Mutating an antibody Fv against thioredoxin

The target was thioredoxin: MSEQIKNVSDASFEGDVLKSNQPVLVDYWAAWCGPCKMIAPILEEVASEYAGRLTVAKLNVDENQGTAAKYGIRGIPTLMLFKDGQAAATKVGALSKSQLTAFLDSAL

The starting Fv, numbered sequentially along each chain, was: VH: QVQLQESGPGLVKPSQTLSLTCSFSGFSVDDNDAFGGWIRQPSGKGLEWLAYIYFMDQKEYNPSLKSRLTISKDTSKNQVSLKITSVTAADTAVYFCARFDVYYHAYWGQGTLVTVSS VL: DIQMTQSTSSLSASVGDRVTITCRASQRIDRVLAWYQQKPGKAVKLLIYYTSRLQSGVPSRFSGSGSGTDYTLTISSLQQEDFATYFCQQDIKYPYTFGQGTKLEIK

All structures and outcomes here came from computed predictions of the interface, not from measurements.

1. Heavy-chain Y54R was predicted to destabilize the complex relative to the starting design, which served as the template, the best design so far. The tyrosine in CDR-H2 had rested against target G34, P35 and M38, while the arginine candidate could not be placed reliably. A flexible, charged side chain was probably a poor substitute for a ring on this largely nonpolar stretch of helix.

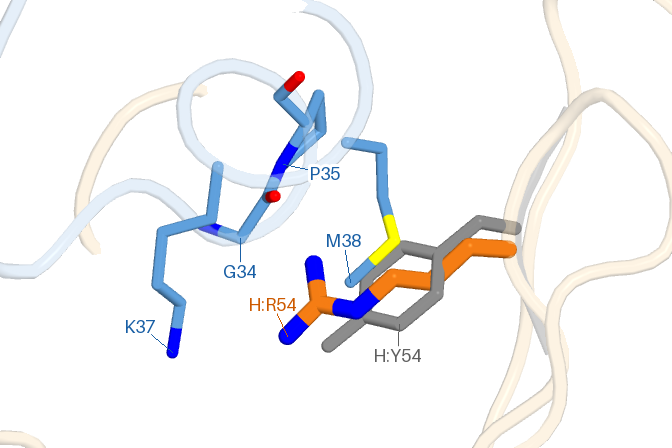
Heavy-chain Y54R laid onto the template's pose, with the old side chain in gray, the new one in orange and target G34, P35, K37 and M38 in blue. The close-ups each come from a single predicted structure, whose polar contacts are dashed; the text goes by what most predictions agree on, which may be fewer bonds.

2. Light-chain Y96H, in CDR-L3, destabilized the modelled complex. The tyrosine had formed a hydrogen bond with target K37. Histidine can also form hydrogen bonds, but it is shorter and may not have reached the lysine. No dependable structure emerged to confirm this, and the template kept its tyrosine.

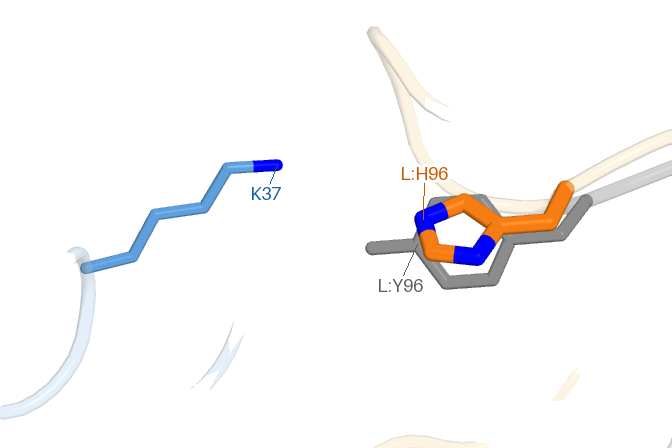
Light-chain Y96H beside target K37.

3. The candidate combining heavy-chain Y103Q with light-chain V32Y was predicted to destabilize the complex. Heavy-chain Y103, in CDR-H3, had lain against the target loop at R74 and G75, and light-chain V32, in CDR-L1, against target A31 and W32. The new arrangement was uncertain. Losing a ring at the first site or crowding the second with one could each have been responsible.

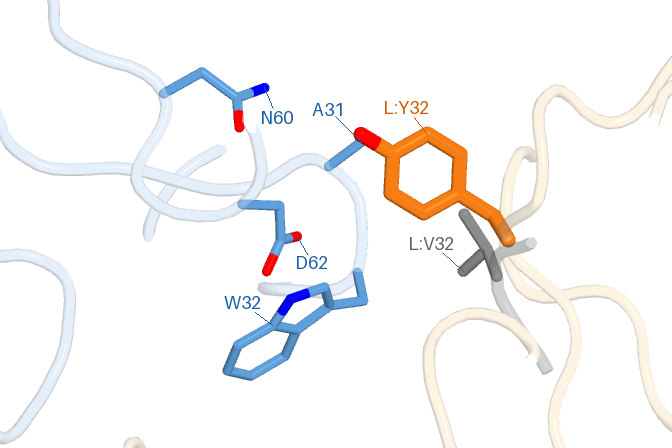
Light-chain V32Y with target A31, W32, N60 and D62.

4. Light-chain V32L and Y50F together lowered the predicted stability of the complex. Both original residues had touched target W32, with the valine also meeting target A31 and the CDR-L2 tyrosine meeting target D62. Although the mutations were chemically modest, they left no trustworthy pose. Leucine's extra bulk or the loss of a hydroxyl near an acidic residue might have mattered.

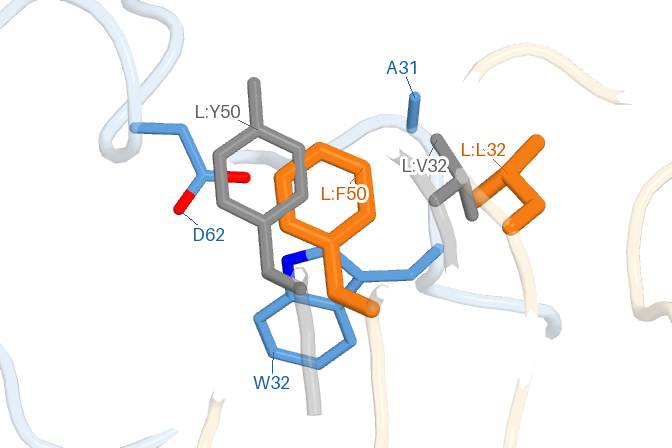
Light-chain Y50F and V32L around target A31, W32 and D62.

5. With heavy-chain M56Y, the prediction was a destabilized complex. This CDR-H2 methionine had nestled against target I42, L95 and S96, a mostly hydrophobic patch. Where the tyrosine would sit was unclear, but a rigid ring may have been unable to follow a surface that the slender, flexible methionine fitted.

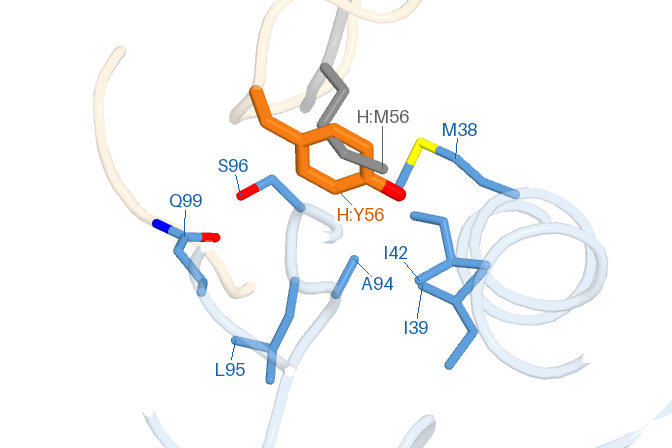
Heavy-chain M56Y among target residues including M38, I42, L95 and S96.

6. Pairing heavy-chain M56D with heavy-chain E60Y was computed to destabilize the complex. In the template, the methionine met target I42, L95 and S96, whereas the glutamate, also in CDR-H2, only grazed target K37 and M38. The candidate had no reliable pose. A short, charged aspartate facing hydrophobic residues was a plausible cause, though the tyrosine could have contributed.

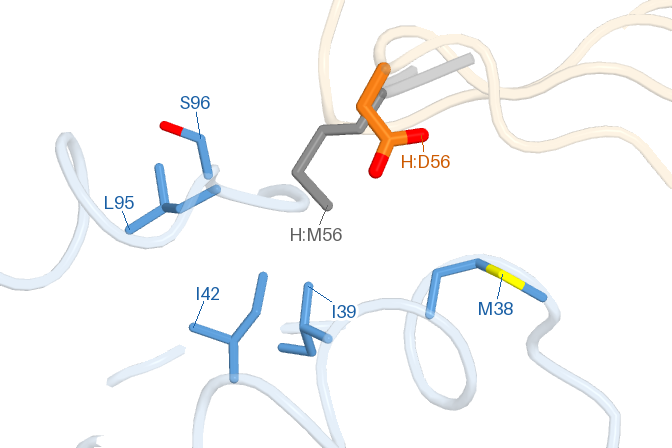
Heavy-chain M56D laid onto the template's pose, near target M38, I39, I42, L95 and S96.

7. Heavy-chain Q58W and V102T left the predicted stability about the same, and the template stayed as it was. The CDR-H2 glutamine had leaned on target M38. The CDR-H3 valine had contacted target G75 and I76, making a backbone-to-backbone hydrogen bond with the latter. Threonine resembles valine in shape and could in principle preserve that bond, but the candidate's placement was too uncertain for contacts to explain the tie.

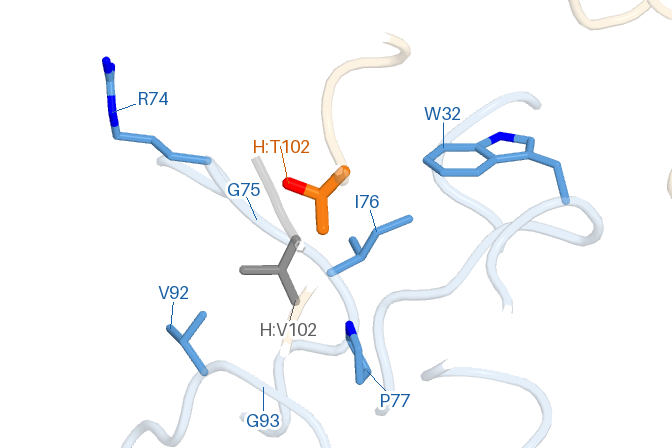
Heavy-chain V102T with target residues including R74, G75, I76 and P77.

8. Heavy-chain Y104E together with light-chain Y50R was predicted to stabilize the complex greatly, and this candidate became the template. Both new side chains lay against target W32, as the tyrosines had. Light-chain R50 also formed a salt bridge with target D62, while light-chain R53 lost its own bridge to that residue. Elsewhere, heavy-chain F55 gained contact with target L95 and Q99, and heavy-chain V102 lost contact with target G75. Arginine plausibly suited the site because it can lie along an aromatic ring while pairing with a carboxylate. Neither mutation was tried alone, however, so the credit belonged to the pair.

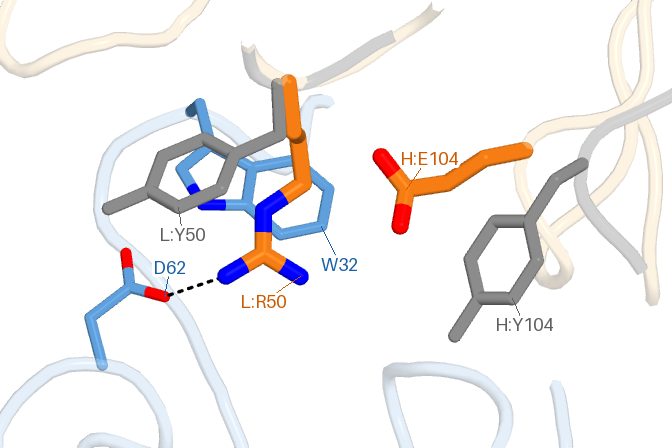
Light-chain Y50R and heavy-chain Y104E at target W32 and D62, with the old binder laid onto the new pose.

9. Heavy-chain D33T, in CDR-H1, stabilized the modelled complex and was carried forward. The aspartate had only brushed target G93, and threonine made similarly faint contact with target V92 and G93. Meanwhile, heavy-chain N32 stopped packing against target G93, and heavy-chain F55 against target L95. These contacts did not readily explain the gain, although removing a charge beside a nonpolar surface may have helped.

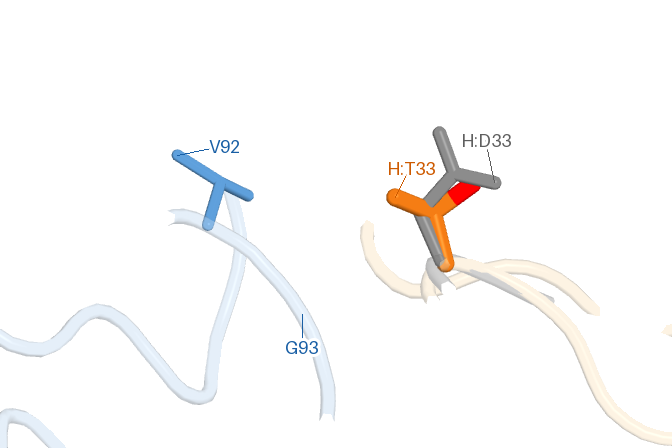
Heavy-chain D33T next to target V92 and G93.

10. A large predicted destabilization followed from heavy-chain Y54F and E60M. In the template, the tyrosine covered target G34, P35 and M38, and the glutamate by now also rested on target M38. The candidate could not be positioned with confidence. Both mutations removed polar groups, suggesting that a more hydrophobic surface was not automatically a better match for this helix.

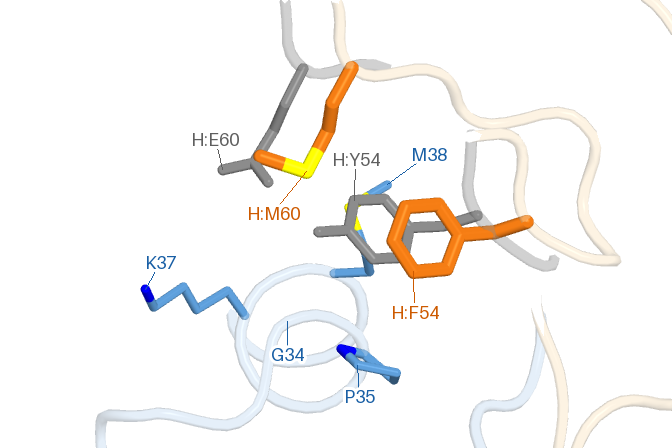
Heavy-chain Y54F and E60M with target G34, P35, K37 and M38.

11. Heavy-chain Y54F, this time with heavy-chain E60Y, was predicted to destabilize the complex severely. The original residues' contacts with target G34, P35 and M38 gave way to an uncertain pose. The missing hydroxyl at heavy-chain position 54 was common to this candidate and the previous one, but so was the missing glutamate at position 60. Either loss could have accounted for both results.

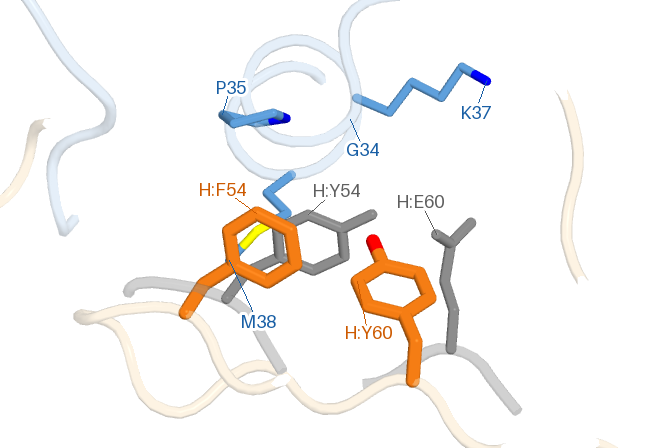
Heavy-chain Y54F and E60Y with target G34, P35, K37 and M38.

12. On its own, light-chain Y96F strongly destabilized the computed complex. The tyrosine made only glancing contact with target K37 in this template, and phenylalanine had no consistent target contact. Heavy-chain Q58 also lost a hydrogen bond that it now made to the backbone of target M38. The penalty was larger than the tyrosine's faint contact would suggest. Taken with the histidine result, it hinted that a hydroxyl at this reach helped organize the neighboring interface.

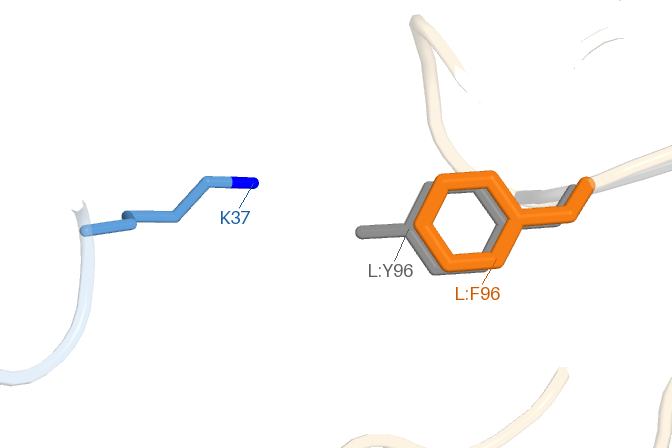
Light-chain Y96F beside target K37.

13. Heavy-chain M56I was predicted to destabilize the complex by a wide margin. Methionine had fitted against target I42, L95 and S96, but isoleucine merely skimmed target M38, L95 and S96. Heavy-chain T33 gained contact with target V92, yet heavy-chain N32 and Q58 lost their hydrogen bonds to the backbones of target V92 and M38, respectively. Hydrophobicity alone seemed insufficient here, and methionine's unbranched length probably mattered too.

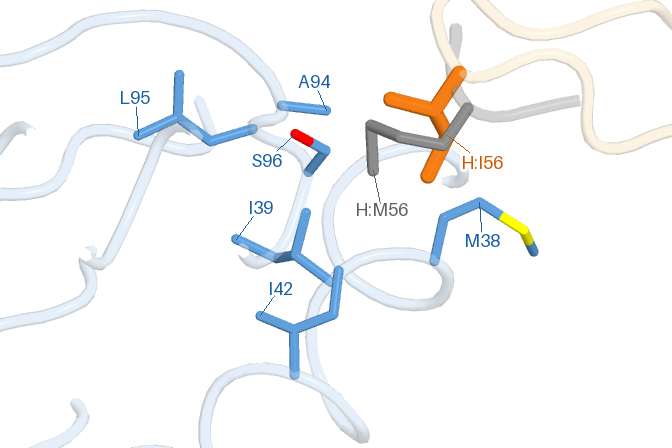
Heavy-chain M56I among target residues including M38, I42, L95 and S96.

14. Combining heavy-chain Q58M with light-chain V32I made the predicted complex far less stable. The methionine still touched target M38, and the isoleucine still touched target W32. However, glutamine's hydrogen bond to the target M38 backbone disappeared, as did heavy-chain E60's contact with that residue, while heavy-chain F55 regained target L95. Methionine has no amide to donate such a bond, which offered a likely explanation, though the light-chain mutation could not be excluded.

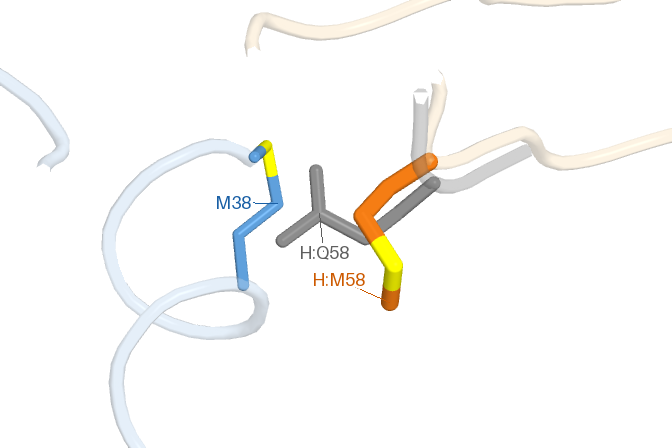
Heavy-chain Q58M next to target M38.

15. For heavy-chain Q58L with heavy-chain E104W, the computed outcome was a sharply destabilized complex. The glutamine had both touched target M38 and bonded to its backbone, and the CDR-H3 glutamate had sat against target W32. The new contacts could not be established. Leucine's side chain cannot supply the hydrogen bond, and tryptophan may have been too bulky beside the target's own tryptophan.

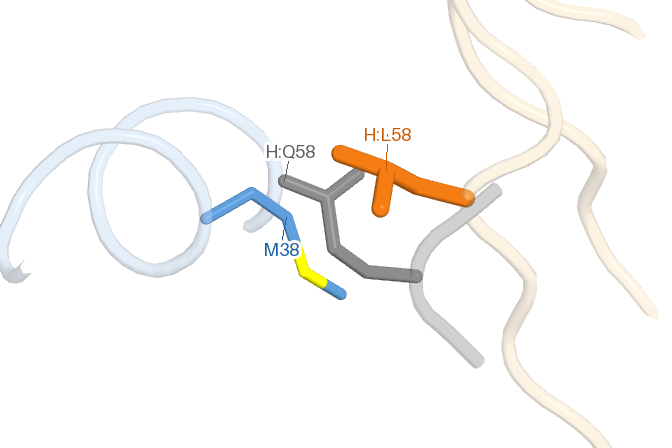
Heavy-chain Q58L next to target M38.

16. Heavy-chain F35Y was predicted to stabilize the complex, and it joined the template. This CDR-H1 ring lay against target P35 both before and after the mutation, a familiar pairing of an aromatic face with proline. The added hydroxyl showed no new hydrogen bond to the target, so the contacts left the improvement unexplained.

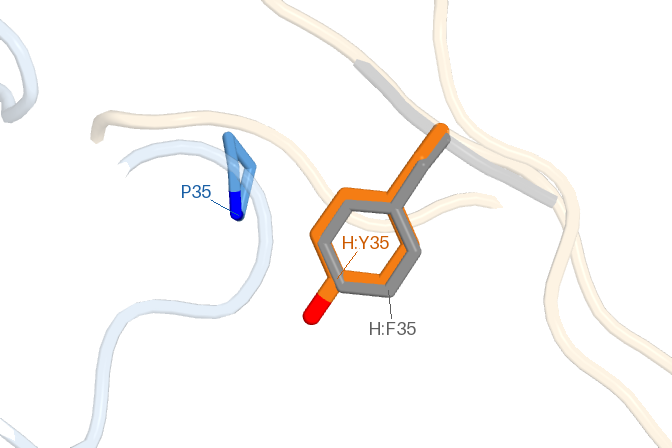
Heavy-chain F35Y beside target P35.

17. Heavy-chain Y54L plus heavy-chain M56D greatly destabilized the modelled complex. The tyrosine had covered target G34, P35 and M38, and the methionine in this template met target L95 and S96. No convincing pose was found for the candidate. It removed a ring from one largely nonpolar patch and brought a charge to another, and either change could have been costly.

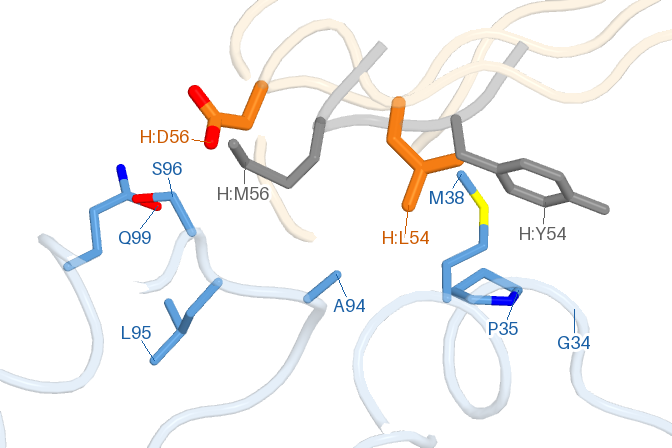
Heavy-chain M56D and Y54L with target residues including G34, P35, M38, L95 and S96.

18. Heavy-chain Y35M and Q58Y were together predicted to destabilize the complex heavily. The template's tyrosine had rested on target P35, and its glutamine had contacted target M38 and bonded to that residue's backbone. With the candidate's geometry unresolved, losing the ring against proline and replacing a slim amide with a bulky ring both remained possible causes.

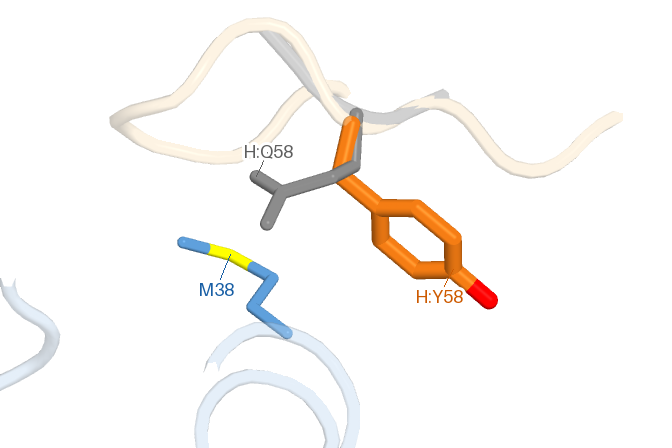
Heavy-chain Q58Y next to target M38.

The best design overall was candidate 16, carrying heavy-chain D33T, F35Y and Y104E and light-chain Y50R. Its complex was predicted to be far more stable than that of the starting design, and its interface was modelled with confidence.

Its sequence was: VH: QVQLQESGPGLVKPSQTLSLTCSFSGFSVDDNTAYGGWIRQPSGKGLEWLAYIYFMDQKEYNPSLKSRLTISKDTSKNQVSLKITSVTAADTAVYFCARFDVYEHAYWGQGTLVTVSS VL: DIQMTQSTSSLSASVGDRVTITCRASQRIDRVLAWYQQKPGKAVKLLIYRTSRLQSGVPSRFSGSGSGTDYTLTISSLQQEDFATYFCQQDIKYPYTFGQGTKLEIK

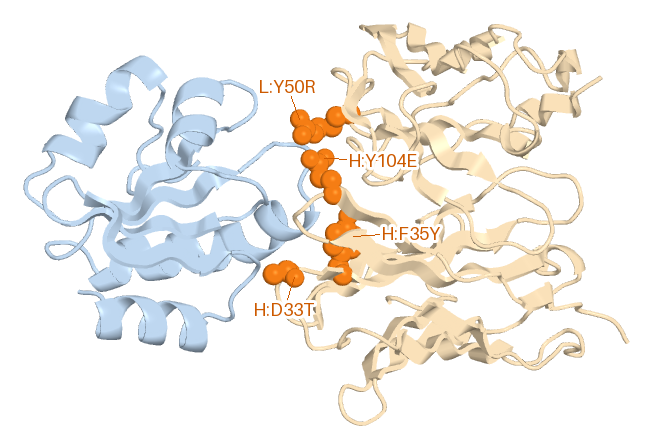
The whole final complex, with thioredoxin in pale blue, the binder in pale orange and the side chains that differ from the start as orange spheres.

Along the target helix at G34, P35 and M38, the predictions favored aromatic rings with polar tips, namely tyrosines at heavy-chain positions 35 and 54. Beside them, the preferred design had heavy-chain Q58 hydrogen bonding to the backbone of target M38 and heavy-chain E60 resting against that residue. Target L95 and S96 were best served by a flexible methionine at heavy-chain position 56. Around target W32 and D62, the favored combination was heavy-chain E104 with the salt-bridging light-chain R50, alongside a small light-chain V32.

The target's exposed backbone also carried the modelled interface. Heavy-chain N32 formed hydrogen bonds to target V92 and A94, and heavy-chain V102 to target I76, while the ring of heavy-chain Y103 covered target R74, G75 and V92.

The predictions argued most directly against arginine at heavy-chain position 54, tyrosine or isoleucine at heavy-chain position 56, and histidine or phenylalanine in place of light-chain Y96, despite its faint contact. Less directly, paired mutations cautioned against enlarging light-chain V32, putting a charge at heavy-chain position 56, or trading the polar groups of heavy-chain Y54, Q58 and E60 for more hydrophobic surface.